User: How does this nanobody sit on its target, an alphaproteobacterial (S)-ureidoglycine aminohydrolase cupin domain-containing protein?

Target: MNKGLITNFSKNAPVRQVVDDTKNNISGDPLFGRWLHFEDRSGVIRSGVWEANKSVFLDVMDGIVEFCQIIEGEVTIKSLDDGTVQTMKVGDAFVMENGSRMEWTVDNYVKKTFVIVRIAENRD

Starting nanobody: QVQLQESGGGLVQAGGSLRLTCALSERLRGVSILGWFRQPPGKEREFVASLREFNGEEHYTDSVKGRFTISRDNAENTLYLQMNSLKTEDTAVYYCAADFWLFDYDSFDYDYWGQGTQVTVSS

Model: All structures and outcomes here are computed, not measured. With each chain numbered sequentially, the binder's CDR3 loop sets W101 against target R34, R46, W50, F114 and I116, and F103 against target G43 through R46, I64, I116 and R118. In CDR2, F54 covers target L36 through E39. Binder R27 (CDR1), R52, D104 and D111 form salt bridges with target D20, E39, R118 and K23, respectively.

User: What do the binder substitutions F54M, D104E and F108I do?

Model: F54 covers target L36 through E39, D104 pairs with target R118, and F108 has no lasting contact. The variant ranks far lower. E104 keeps the salt bridge, but M54 loses target H37, so a flat ring may fit there better.

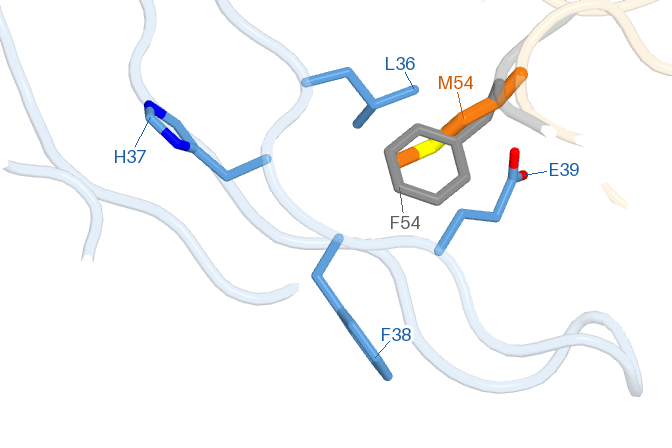
F54M beside target L36 through E39, with the old side chain gray, the new orange and target residues blue. The close-ups each come from a single predicted structure, whose polar contacts are dashed; the text follows the consensus of the predictions, so the two can differ.

User: What about G30N, V31P and F100Y?

Model: G30 and F100 make backbone hydrogen bonds to target R34, which V31 grazes, and F100 rests on target V19 and D20. The combination is predicted to impair binding greatly. No reliable pose emerges, perhaps because proline distorts CDR1.

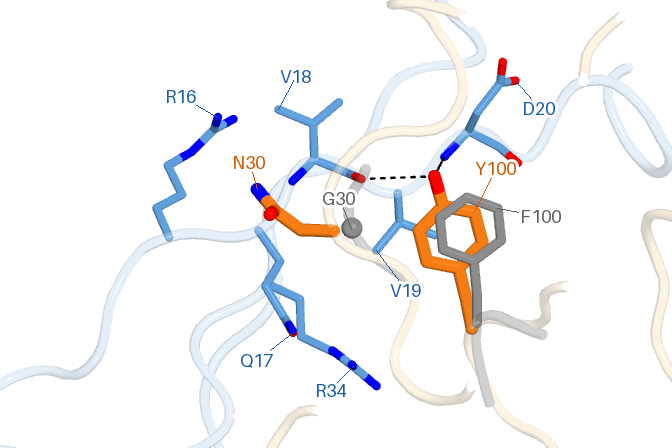
F100Y and G30N near target R16 through D20 and R34.

User: And S32R, F100L and D111N?

Model: S32 brushes target R34 and R46, F100 lies on target V19 and D20, and D111 pairs with target K23. A much weaker binder is expected. Its placement is uncertain, but the target's arginines could repel R32.

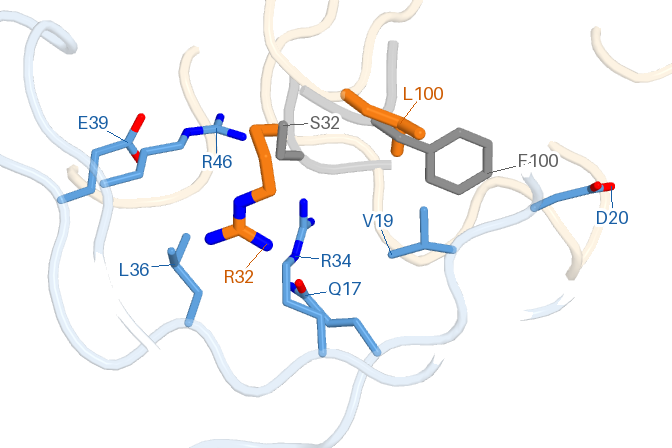
F100L and S32R near target V19, D20, R34 and R46.

User: How do F100W and D111E fare?

Model: These enlarge the ring on target V19 and D20 and lengthen the acid paired with target K23. The design ranks far lower. Without a dependable pose, contacts cannot explain why.

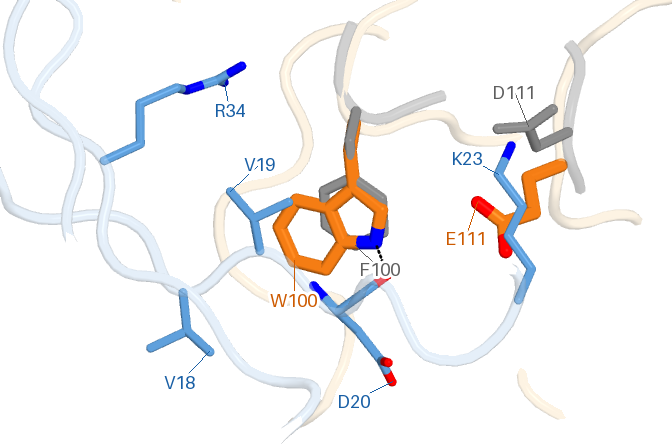
F100W and D111E with target V19, D20 and K23.

User: What happens with G30I, F103G and F108L?

Model: G30 bonds to target R34, F103 nestles against target I45, I64 and I116, and F108 has no steady partner. Predicted binding is severely impaired. The pose is unresolved, though stripping away the F103 ring plausibly costs hydrophobic packing.

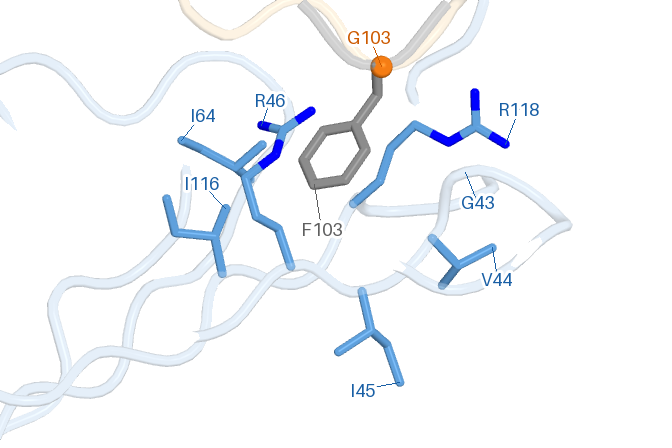
F103G overlaid on the earlier pose, with target I45, I64 and I116.

User: And G30D with W101G?

Model: Both original residues meet target R34, and W101 also reaches target R46, W50, F114 and I116. This trial ranks far lower, with no trustworthy placement. Glycine probably leaves the tryptophan's site unfilled.

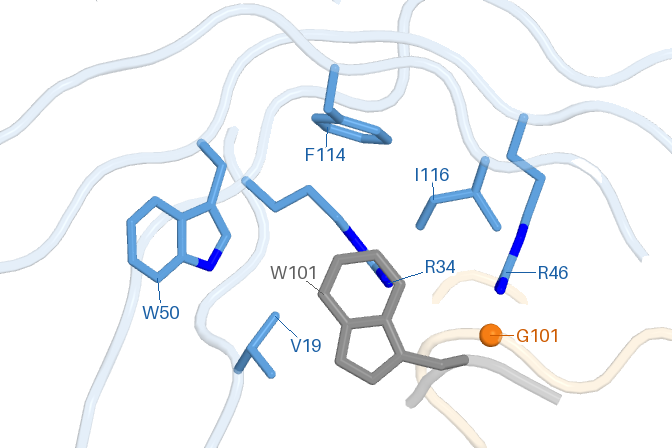
W101G among target R34, R46, W50 and F114.

User: What about R27K, S32R and F100W?

Model: R27 pairs with target D20, S32 skims target R34 and R46, and F100 covers target V19 and D20. The result is expected to be a much weaker binder. Its pose is uncertain, so repulsion and crowding are only guesses.

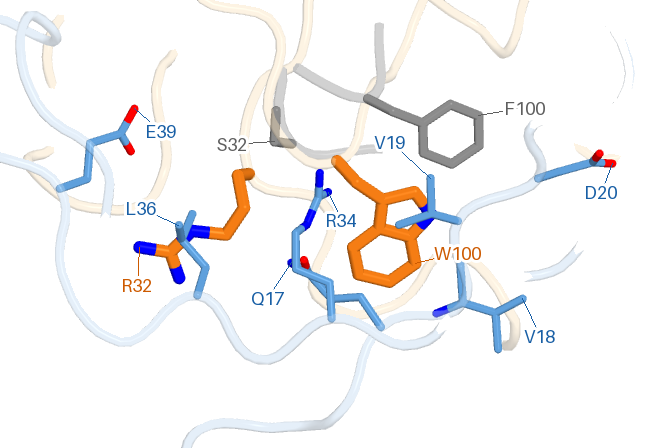
F100W and S32R near target V19, D20, R34 and L36.

User: And S32D with F108L?

Model: S32 lightly touches target R34 and R46, while F108 makes no stable contact. The pair is predicted to improve binding and becomes the current lead. D32 settles against target L36 despite the nearby acid E39. Binder E57 gains a salt bridge to target R41, while R52 stops packing against target E39. An acid may suit the neighboring arginines, though L108, still without a steady contact, could contribute indirectly.

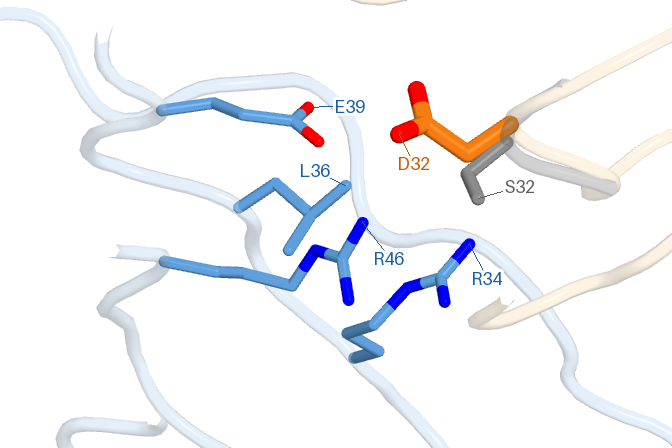
S32D with target R34, L36, E39 and R46.

User: From that lead, what do D32E, R52K and F103Y do?

Model: D32 touches target L36, R52 lies near target R46, and F103 occupies the patch around target I64. The variant ranks far lower. K52 pairs with target E39, but E32 leaves target L36 and Y103 loses target V44, I45, I64 and I116. That greasy patch may disfavor a hydroxyl.

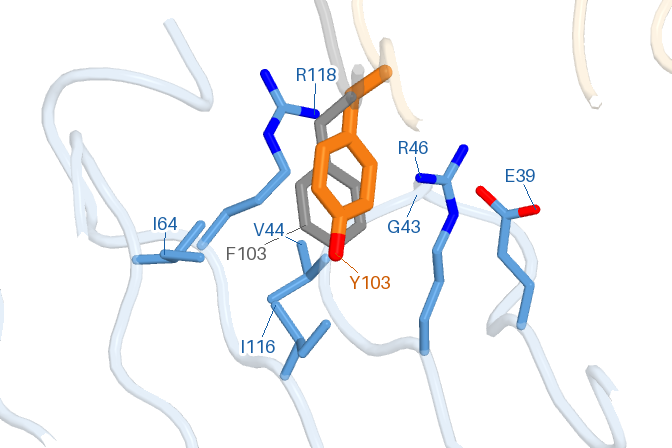
F103Y with target V44, R46, I64 and I116.

User: How about R27E and D32L?

Model: R27 bonds to target D20 and T22, and D32 rests on target L36. These substitutions are predicted to impair binding. L32 adds packing against target R34 and R46, but E27 hardly reaches target D20, and binder E57 loses its salt bridge. Lost charge pairing may outweigh the extra packing.

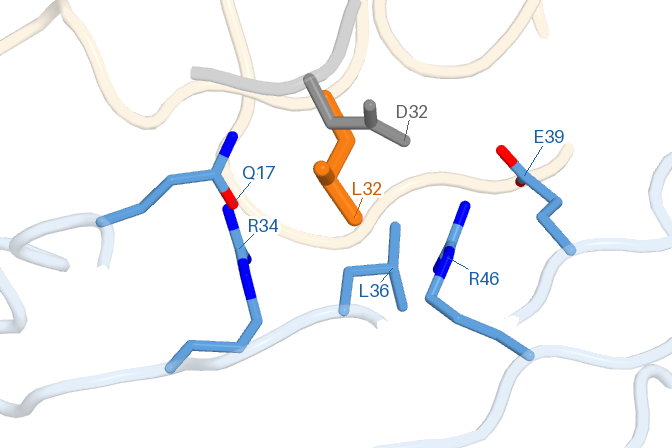
D32L beside target R34, L36 and R46.

User: And G30L, E57D and F103L?

Model: G30 bonds to target R34, E57 pairs with target R41, and F103 sits against the target's isoleucines. This ranks far below the current lead. No clear pose results, though leucine may underfill the F103 site.

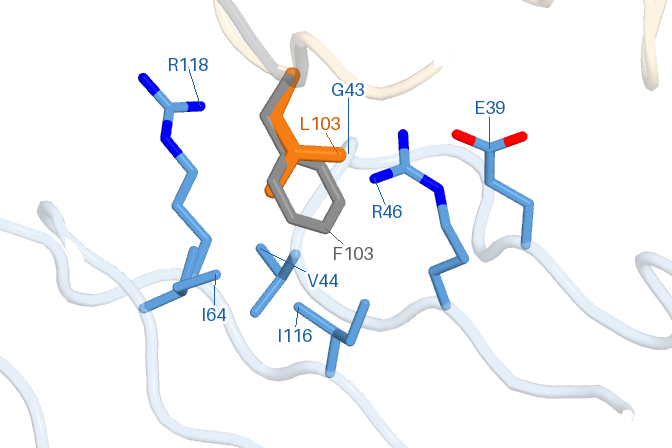
F103L overlaid on the earlier pose, with target V44, I64 and I116.

User: What of G30D, E57T and F100Y?

Model: G30 and F100 bond to target R34, F100 also covers target V19 and D20, and E57 pairs with target R41. A stronger binder is expected, and all three join the current lead. D30 adds contact with target Q17 and a hydrogen bond to the target's V18 backbone. T57 hydrogen-bonds to target R41, Y100 keeps the old ring's contacts, and W101 gains target V19. Firmer CDR1 anchoring is plausible, but no substitution is isolated. G30D's earlier poor showing may therefore reflect its partner, W101G.

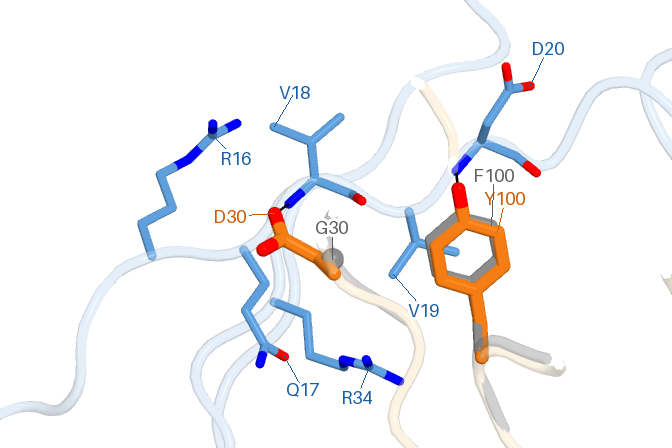
F100Y and G30D with target Q17, V18, V19 and R34.

User: What follows from R27N, F54N and F103H?

Model: R27 pairs with target D20, F54 spans target L36 through E39, and F103 meets the target's isoleucines. Predicted binding is greatly impaired, and the pose is unreliable. Polar replacements probably suit the two phenylalanine sites poorly.

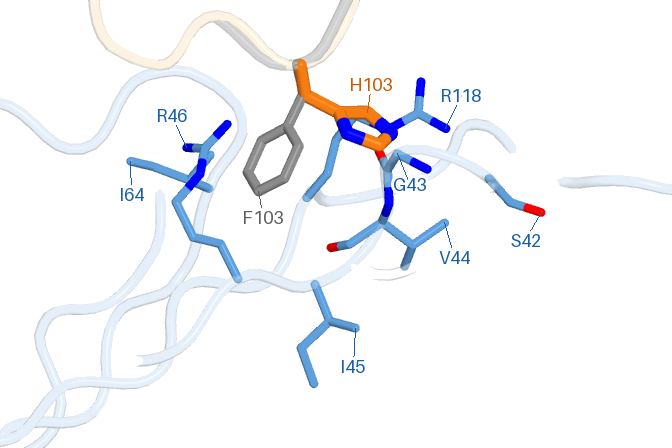
F103H overlaid on the earlier pose, with target V44, I45 and I64.

User: And F54L, W101Y and D111G?

Model: F54 lies along target L36 through E39, W101 reaches target W50 and F114, and D111 pairs with target K23. The design ranks far lower and cannot be placed reliably. Smaller side chains likely sacrifice both packing and a salt bridge.

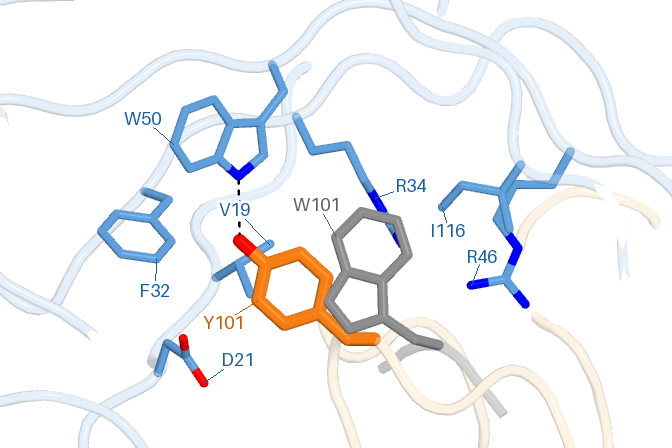
W101Y among target V19, R34, R46 and W50.

User: How do F54Q, N55Y and Y100W fare?

Model: F54 covers target L36 through E39, N55 makes a backbone hydrogen bond to target R41, and Y100 rests on target V19 and D20. This is expected to be a much weaker binder, with no settled pose. Every trial containing W100 has ranked far lower, hinting at a size limit, though always alongside other substitutions.

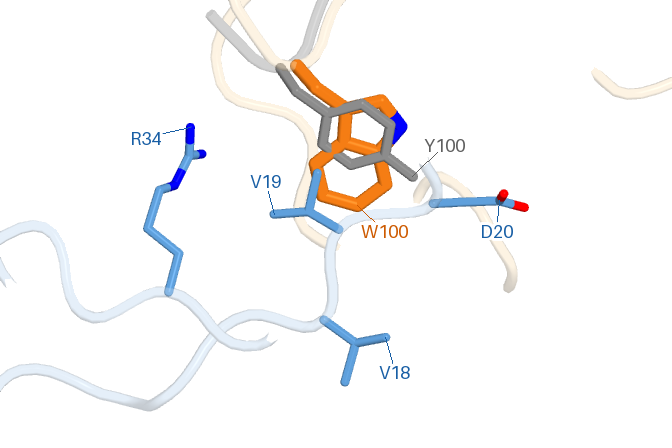
Y100W beside target V19, D20 and R34.

User: What about N55S with Y100F?

Model: N55 bonds to target R41, and Y100 contacts target V19, D20 and R34. The pair ranks far lower. F100 retains those contacts, but S55 loses the bond and only grazes target E39. Binder D32 and F103 also lose target L36 and I45, respectively. The lost bond may matter, although the missing hydroxyl cannot be excluded.

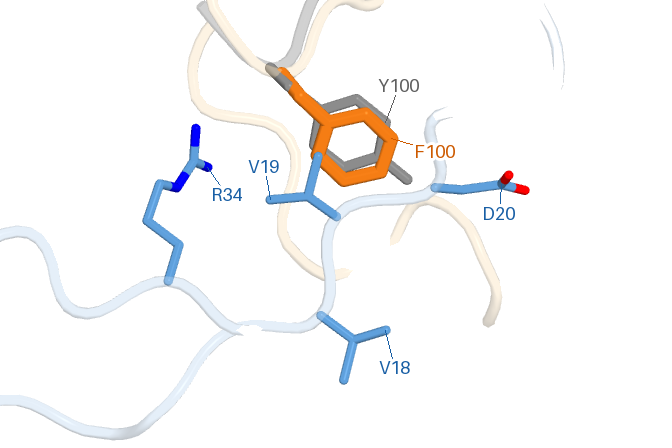
Y100F beside target V19, D20 and R34.

User: And D30N, N55S and F103W?

Model: D30 engages target Q17, V18 and R34, N55 bonds to target R41, and F103 fills the target's isoleucine patch. Together they are predicted to impair binding severely. Placement is uncertain, but tryptophan might overfill that patch.

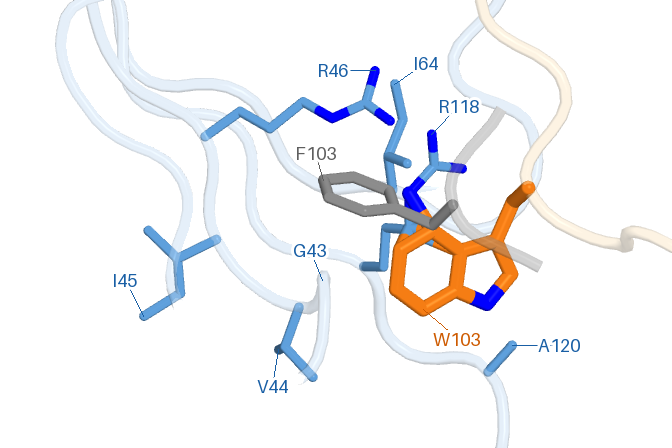
F103W with target V44, I45, I64 and R118.

User: What do D32R, F54H and Y112R do?

Model: In the current lead, D32 touches target L36 and pairs with target R46, F54 covers target L36 through E39, and Y112 hydrogen-bonds to the target's D20 backbone. The variant ranks far lower, without a credible pose. Reversing the charge at binder position 32 could turn attraction into repulsion.

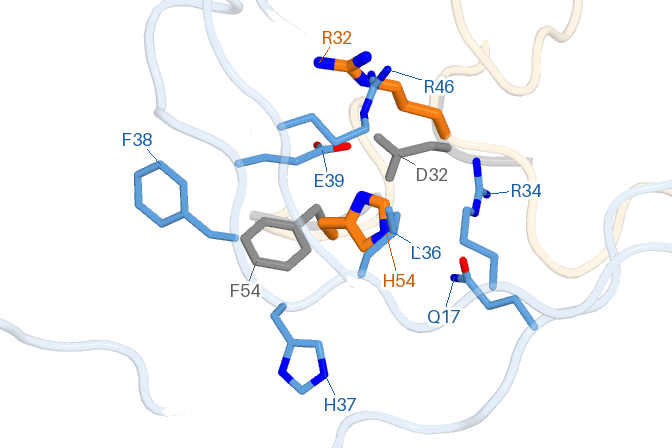
D32R and F54H overlaid on the earlier pose, with target L36 through E39 and R46.

User: Which design ranks highest, and what does this target want?

Model: The design carrying G30D, S32D, E57T, F100Y and F108L ranks far higher than the start and has a confidently predicted interface.

Final nanobody: QVQLQESGGGLVQAGGSLRLTCALSERLRDVDILGWFRQPPGKEREFVASLREFNGTEHYTDSVKGRFTISRDNAENTLYLQMNSLKTEDTAVYYCAADYWLFDYDSLDYDYWGQGTQVTVSS

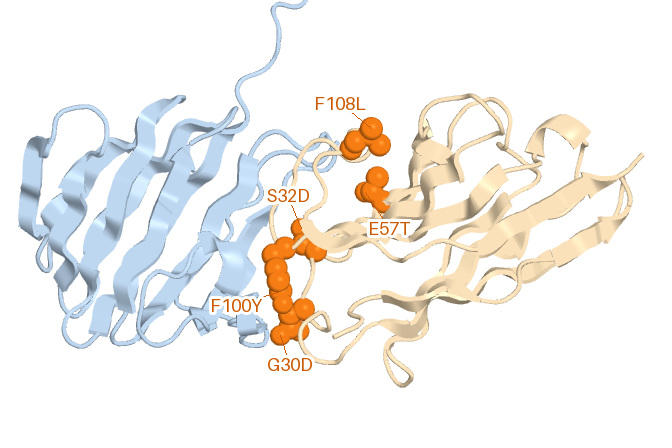
The final complex, with the target pale blue, the binder pale orange and side chains differing from the start as orange spheres.

The predictions favor an aromatic core on the binder: F54 along target L36 through E39, Y100 over target V19 and D20, W101 beside target W50 and F114, and F103 against the target's isoleucines. Around it, they favor short acids at binder positions 30 and 32, hydrogen bonds from N55 and T57 to target R41, and salt bridges from R27, D104 and D111 to target D20, R118 and K23.

They disfavor designs with arginine at binder position 32, tryptophan at 100, or replacements for F54, N55, W101 or F103, even chemically similar ones. Because the substitutions always come in groups, each single-position preference remains an inference.